# Edits at the interface between a minibinder and a VOC domain-containing protein

The target was a VOC domain-containing protein from Enterococcaceae.

Target sequence: MIEPKIALFLTLDGKAQEAIQFYQETLDATLLFAITNQEYRERLDPTLEILAGQEQYLSHSILQIGDFQLQLADNPLVEGETIQRGNHLSLSLTLAESQIAQKLYQRLKQKGSQTIQAPSENAFAFFYASVRDPFGVIIQLTVEKEVDPSKKGE

Starting minibinder sequence: SGLDAEFISLALQLKDADYDESTPLSKKLEVVIAKLAAEGLSPESVKRNAAKAGELTEEVAIAIYRALAIVDFFKQHRQ

The two are predicted to dock like this:
């Protein structure tokens, strides 16, 4: 059986250090590791070419959020392509209590996120909200309801 | 076990290490991980055992996550 390690990788064109600080302040992320282009060249690959002004761009970094890893870097994965912010992927955070979810929602808002859907209750969640953060990432906050078998089929 | 304690000790040292200090510490961790594997164990088993003993504090848990990330990074990029 293959047991892969899966993470989300964000490519940011010079904004990775700012994004790390944002996630530390809003999602209680813990920085596990970060290495700049200059450090990578000095320690790992002396042949690495670094464009002028990009010495302090992050070559790699890893944040821990709960049991999940969010990886961030400033170097494009696809040469020649411009970073584009989309709407088809999101971080989905399932939280234990609505008070925790409300607190995280407020921190995301206070630090510059824009609300897509304001906190509300629905058929499947005691709390649901979604925002787009300053780096273009959509973040969903959910407190799930227990499935009630007596209500199935209604 | 003694390997569990050695792993956690190295992980806690790595918590405060800068990049230059991290390289030799990560190599020591690789050796301990290999010794764990030789006994059918793993860093995950270390974490589970610490949790069962009530010793998996937030500080220890984060130190373990960091240590594994650093070891994996240097293994991937060594050469």

All structures and binding changes described here were computed, not measured.

## Helix 4 and the target's strands

The first design combined two binder edits in helix 4, Ile70 to Gln and Phe74 to Asp. Ile70 had rested on target Phe33, and Phe74 on target Leu44. The predicted outcome for engagement of the target was a loss, so the starting design stayed. No reliable pose emerged. Polar side chains probably suited these hydrophobic partners poorly, though neither edit was tested alone.

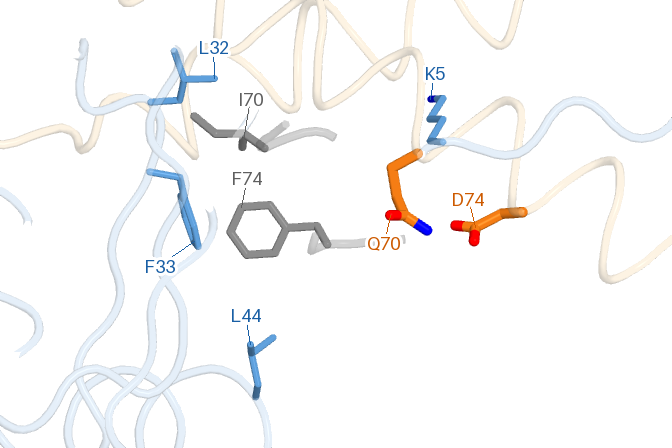
Ile70 to Gln and Phe74 to Asp, overlaid on the earlier pose, with old side chains gray, new ones orange and target Lys5, Leu32, Phe33 and Leu44 blue. Throughout, dashed lines are the polar contacts of just the one model drawn; some don't hold up in repeat predictions, and the text doesn't count them.

The next design changed binder Ala61, which had no steady target contact, to Arg. In the computational screen, this was predicted to strengthen binding, and it was carried forward. Arg61 formed a salt bridge with target Asp67 and a hydrogen bond to the backbone of target Gly66. Its length and positive charge apparently let it engage an acidic loop beyond alanine's reach.

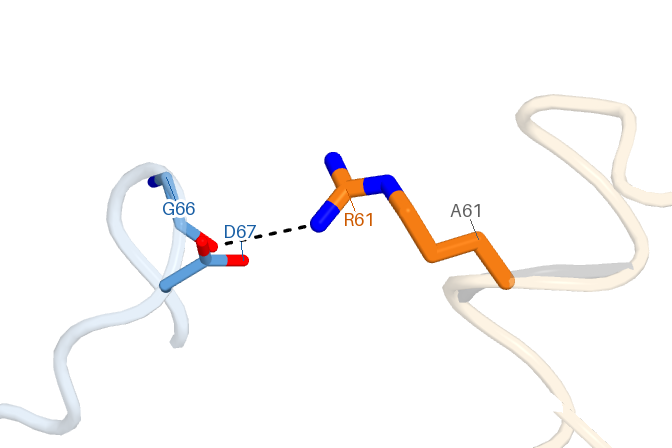
Ala61 to Arg, with target Gly66 and Asp67.

Ile62 to Asn and His77 to Met came together. Binder Ile62 had lain against target Thr30, while His77 touched target Tyr40 and Leu44 and hydrogen-bonded to that tyrosine. As a variant of the best design so far, this was a far weaker predicted binder and was dropped. It could not be placed with confidence. Lost packing, methionine's inability to replace histidine's hydrogen bond, or both may have been responsible.

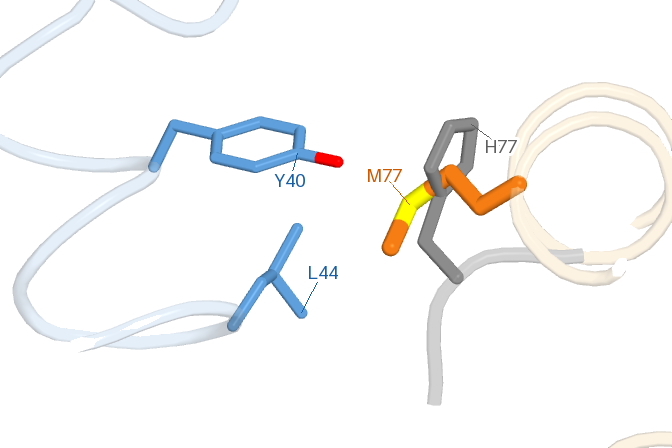
His77 to Met, with target Tyr40 and Leu44.

Leu68 to Glu replaced a binder residue that had no consistent partner on the target. The modelled outcome was an improvement in binding, and the edit was kept. Glu68 made a salt bridge with target Lys5, which already paired with binder Asp72. The added attraction seems to have outweighed the loss of contact between binder Ala69 and target Leu32.

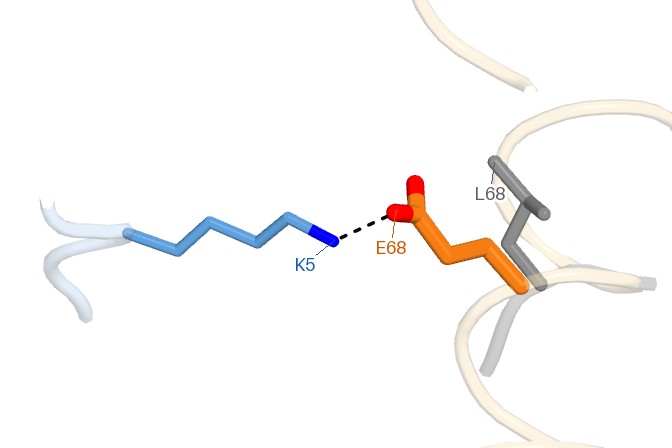
Leu68 to Glu, with target Lys5.

Next came Arg66 to Phe. The binder's arginine had hydrogen-bonded to the backbone of target Leu31 and Leu32 and leaned against Leu32. The edit was predicted to weaken binding greatly, so Arg66 stayed. There was no trustworthy pose to inspect, but a phenyl ring cannot donate hydrogen bonds as arginine does, which probably left this stretch of strand without its partner.

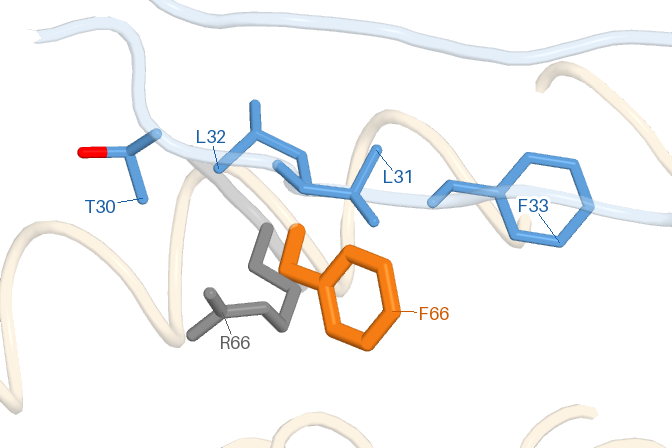
Arg66 to Phe, with target Thr30, Leu31, Leu32 and Phe33.

## Around the target's helix

In binder helix 2, Asp20 to Glu lengthened a side chain that had only grazed target Arg43. The variant was expected to bind about as well as the best design so far and was not adopted. Glu20 settled against Arg43, but with the charge unchanged, the closer contact apparently added little.

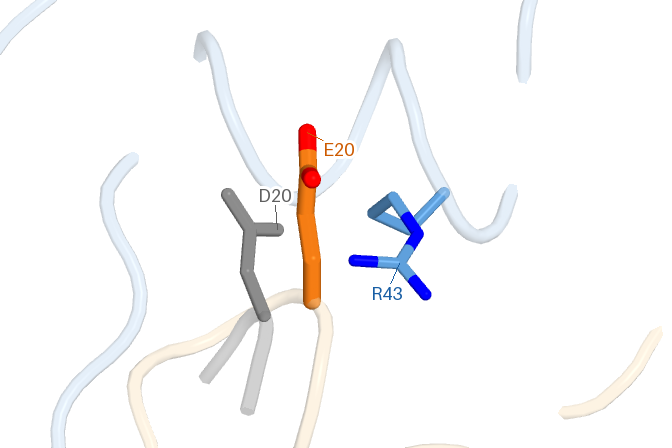
Asp20 to Glu, with target Arg43.

Phe73 to Tyr added a hydroxyl to a binder ring in helix 4. That ring sat among target Phe33, Ile35 and His60 from the strands and Tyr40 and Leu44 from the helix. The computed outcome was a loss of binding, and Phe73 was retained. Tyr73 kept the same neighbours, but binder His77 lost its hydrogen bond to target Tyr40. The hydroxyl may have been hard to accommodate in this largely hydrophobic pocket without disturbing that bond.

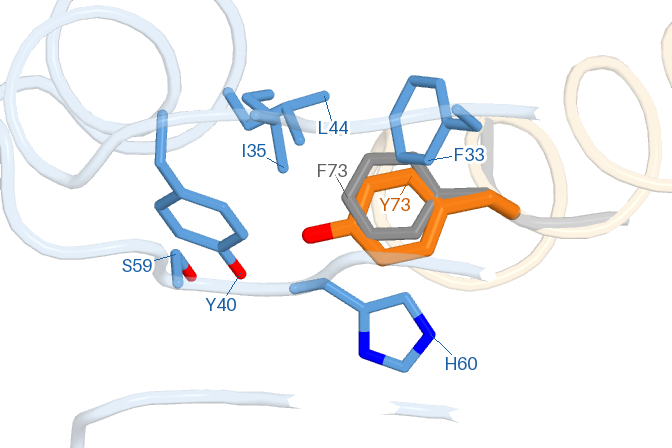
Phe73 to Tyr, with target Phe33, Ile35, Tyr40, Leu44, Ser59 and His60.

Thr23 to Met and Pro24 to Ala were paired in binder helix 2, where neither original residue steadily touched the target. Together they were predicted to strengthen binding, and both were carried forward. Neither new residue made steady contact either, so the contacts did not explain the gain. Methionine and alanine generally favor helices more than threonine and proline do, so an effect on the binder's own shape was possible, but neither edit could be credited alone.

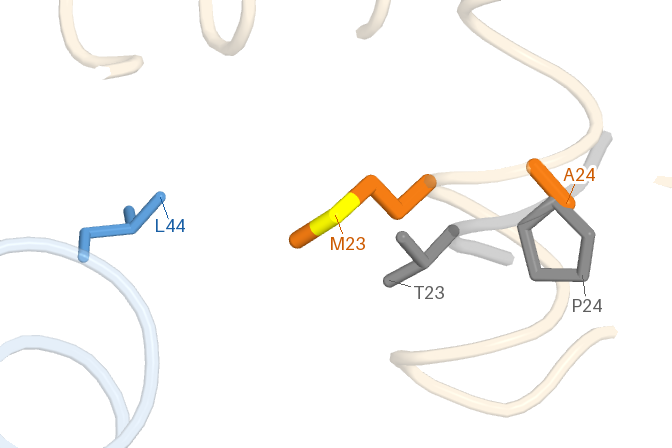
Thr23 to Met and Pro24 to Ala, with target Leu44.

Tyr19 to Leu, in the same binder helix, replaced a ring that had rested on target Arg43. This variant was a stronger predicted binder and became the best design so far. Leu19 touched target Ile35 and Glu39 as well as Arg43. Binder Met23 now also reached target Arg43, and binder Phe74 met target Phe33. The smaller aliphatic side chain probably let the surfaces fit more closely, which would explain contacts appearing away from the edit.

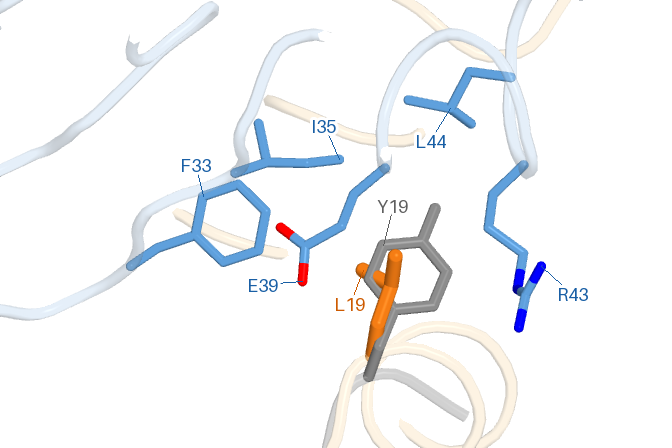
Tyr19 to Leu, with target Phe33, Ile35, Glu39, Arg43 and Leu44.

## Target Lys5 and binder helix 2

Asp72 to Gln removed the charge from a binder residue that had formed a salt bridge with target Lys5. The predicted outcome was essentially no change in binding, and Asp72 stayed. Gln72 found no steady partner. Binder Glu68 also paired with that lysine and may have been enough by itself, since a salt bridge visible in a structure need not contribute much.

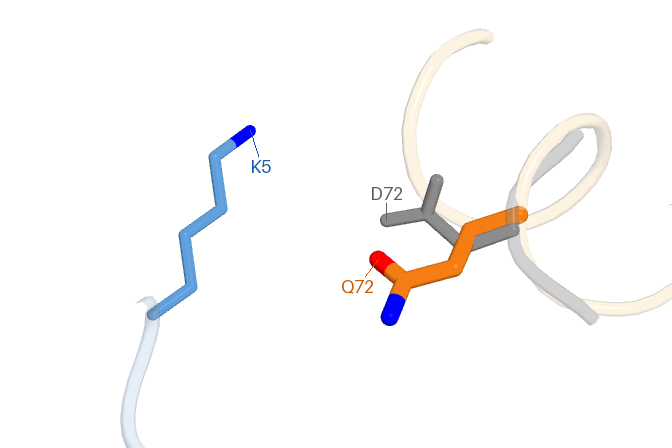
Asp72 to Gln, with target Lys5.

Leu25 to Ile altered a residue of binder helix 2 with no lasting target contact. In the screen, it was predicted to leave binding about the same, and it was not kept. Ile25 also stayed clear of the target, so this exchange of similar hydrophobic side chains probably changed little at the interface.

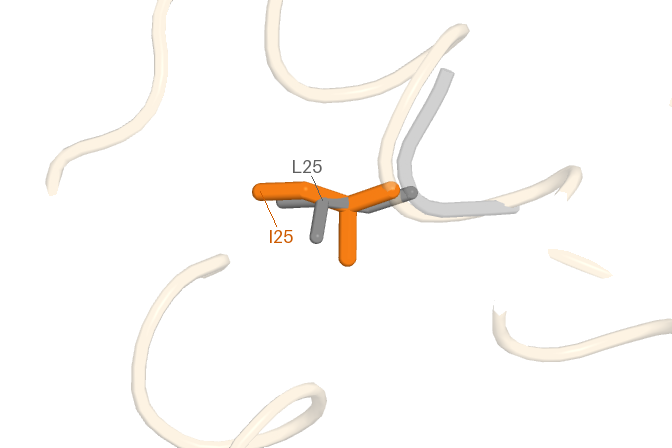
Leu25 to Ile, with no target residue near enough to show.

Leu19 to Val shortened the binder side chain lying against target Ile35, Glu39 and Arg43. The variant was modelled as a roughly equal binder, and Leu19 remained. Val19 lost Arg43 but held on to Ile35 and Glu39. This suggested that a compact hydrophobic group against those two residues mattered more here than reaching the arginine.

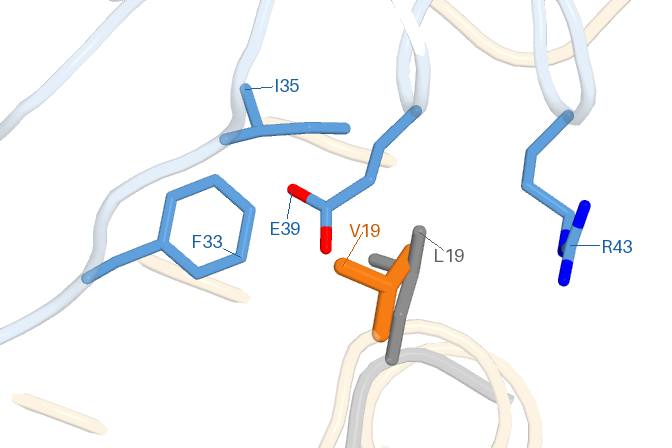
Leu19 to Val, with target Phe33, Ile35, Glu39 and Arg43.

## The strand backbone, acidic loop and hydrophobic pocket

Arg66 to Asn put a shorter polar residue where the binder had hydrogen-bonded to the backbone of target Leu31 and Leu32. The computed outcome was a large loss of binding, and the edit was discarded. Asn66 still touched Leu32 but made neither bond. Elsewhere, binder Arg61 and Tyr65 lost their hydrogen bonds to target Gly66 and Asp67 respectively, and binder Ile62 came away from target Thr30. Taken with the phenylalanine result, this implied that the position needed both arginine's reach and its hydrogen-bond donors.

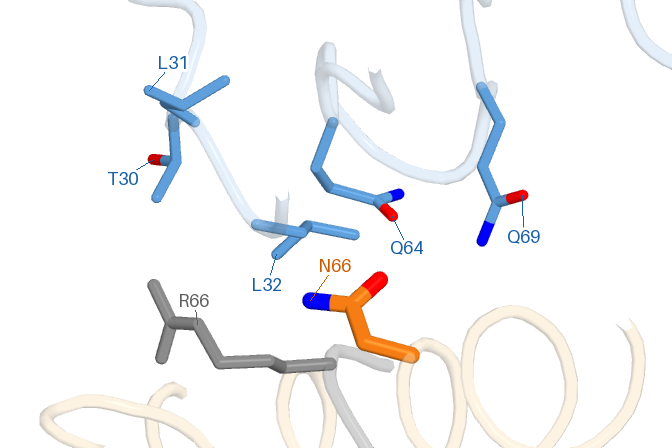
Arg66 to Asn, with target Thr30, Leu31, Leu32, Gln64 and Gln69.

Another design combined Asp20 to Gly with Phe73 to Pro. Binder Asp20 by then formed a salt bridge with target Arg43, and Phe73 occupied the pocket between the target's strands and helix. The pair was predicted to weaken binding sharply, and neither edit was kept. The pose was too uncertain to interpret. Proline probably left the pocket unfilled and distorted helix 4, while glycine gave up a charge pair, but their effects could not be separated.

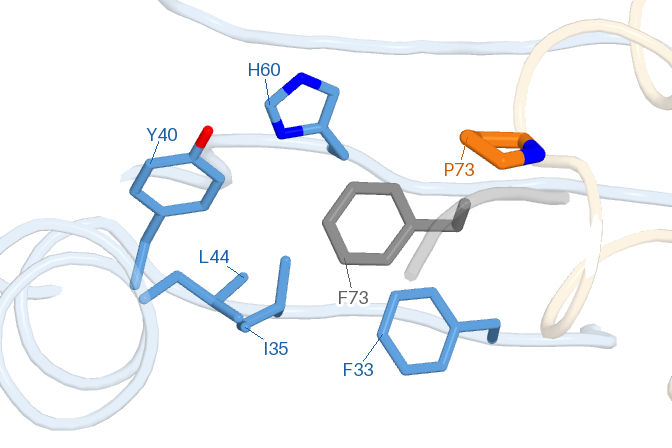
Phe73 to Pro, overlaid on the earlier pose, with target Phe33, Ile35, Tyr40, Leu44 and His60.

Tyr65 to Asp replaced a binder residue that had lain on target Gln64 and hydrogen-bonded to target Asp67. Compared with the best design so far, this was a weaker predicted binder and was set aside. Asp65 only brushed target Leu32 and Gln64, and binder Ile62 lost its own contact with Gln64. Aspartate was probably too short to stand in for tyrosine, and its charge may have been unwelcome near target Asp67.

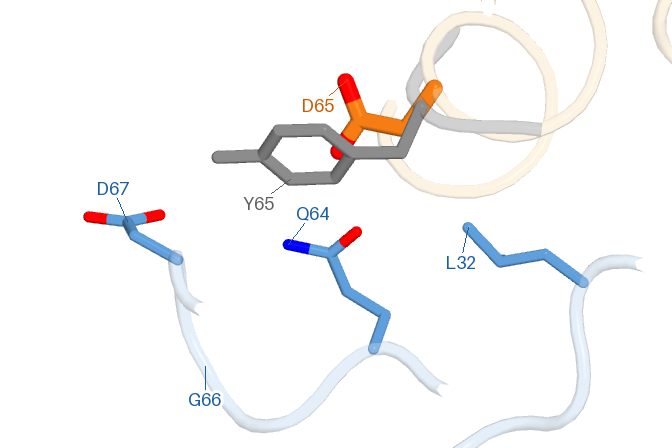
Tyr65 to Asp, with target Leu32, Gln64, Gly66 and Asp67.

Ala69 to Val was tried with Phe73 to Val. Binder Ala69 had touched target Ile62, and Phe73 had filled its pocket. The predicted outcome for engagement was a loss, so both original residues stayed. Val69 kept the contact with target Ile62, but Val73 reached only target Phe33. Binder His77 gained contact with target Leu44, while binder Asp72 lost its salt bridge to target Lys5. An underfilled pocket was a likely cause, although Val69 may also have contributed.

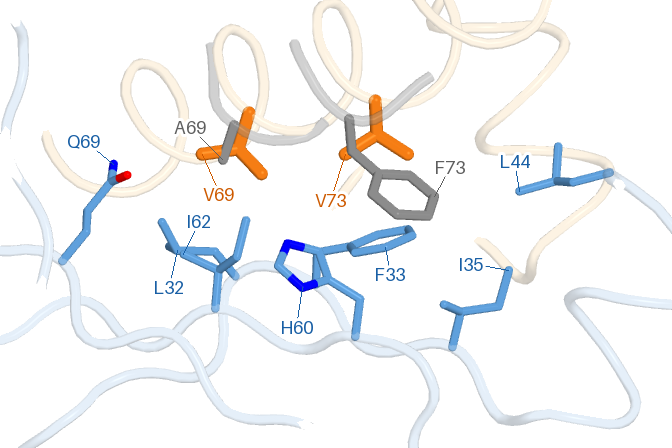
Ala69 to Val and Phe73 to Val, with target Leu32, Phe33, Ile35, Leu44, His60, Ile62 and Gln69.

## The whole interface

The best design overall carried Tyr19 to Leu, Thr23 to Met, Pro24 to Ala, Ala61 to Arg and Leu68 to Glu. It was predicted to bind far better than the starting design, and its interface was modelled with confidence.

Final sequence: SGLDAEFISLALQLKDADLDESMALSKKLEVVIAKLAAEGLSPESVKRNAAKAGELTEEVRIAIYRAEAIVDFFKQHRQ

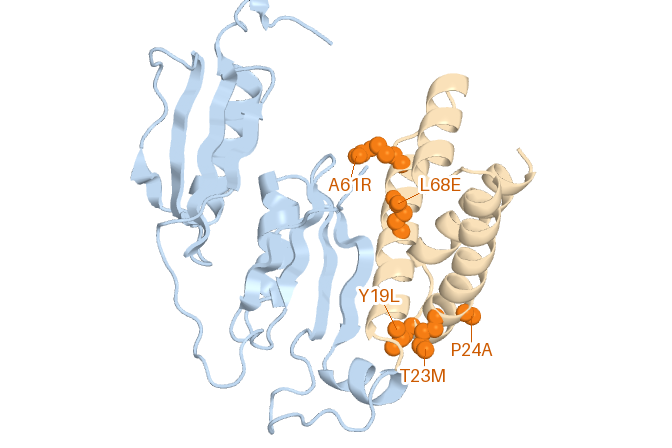
The final complex, with the target pale blue, the binder pale orange and side chains that differ from the start as orange spheres.

The predictions favored a binder anchored by helix 4, with Arg66 bonding to the backbone of target Leu31 and Leu32 and Phe73 filling the hydrophobic pocket. Around these, they favored Arg61 and Tyr65 facing target Asp67, and an acidic residue at binder position 68 facing target Lys5. With Glu68 present, the charge at position 72 was dispensable. In helix 2, they preferred a compact hydrophobic residue, Leu or Val, at position 19, along with Met23 and Ala24 as a pair.

The changes to avoid, according to the predictions, were removing Arg66's reach or hydrogen-bond donors, adding a hydroxyl to Phe73, and putting a short acidic residue at position 65. Paired edits also argued, less directly, for keeping a large ring at binder position 73, hydrophobic side chains at 62, 70 and 74, and histidine at 77.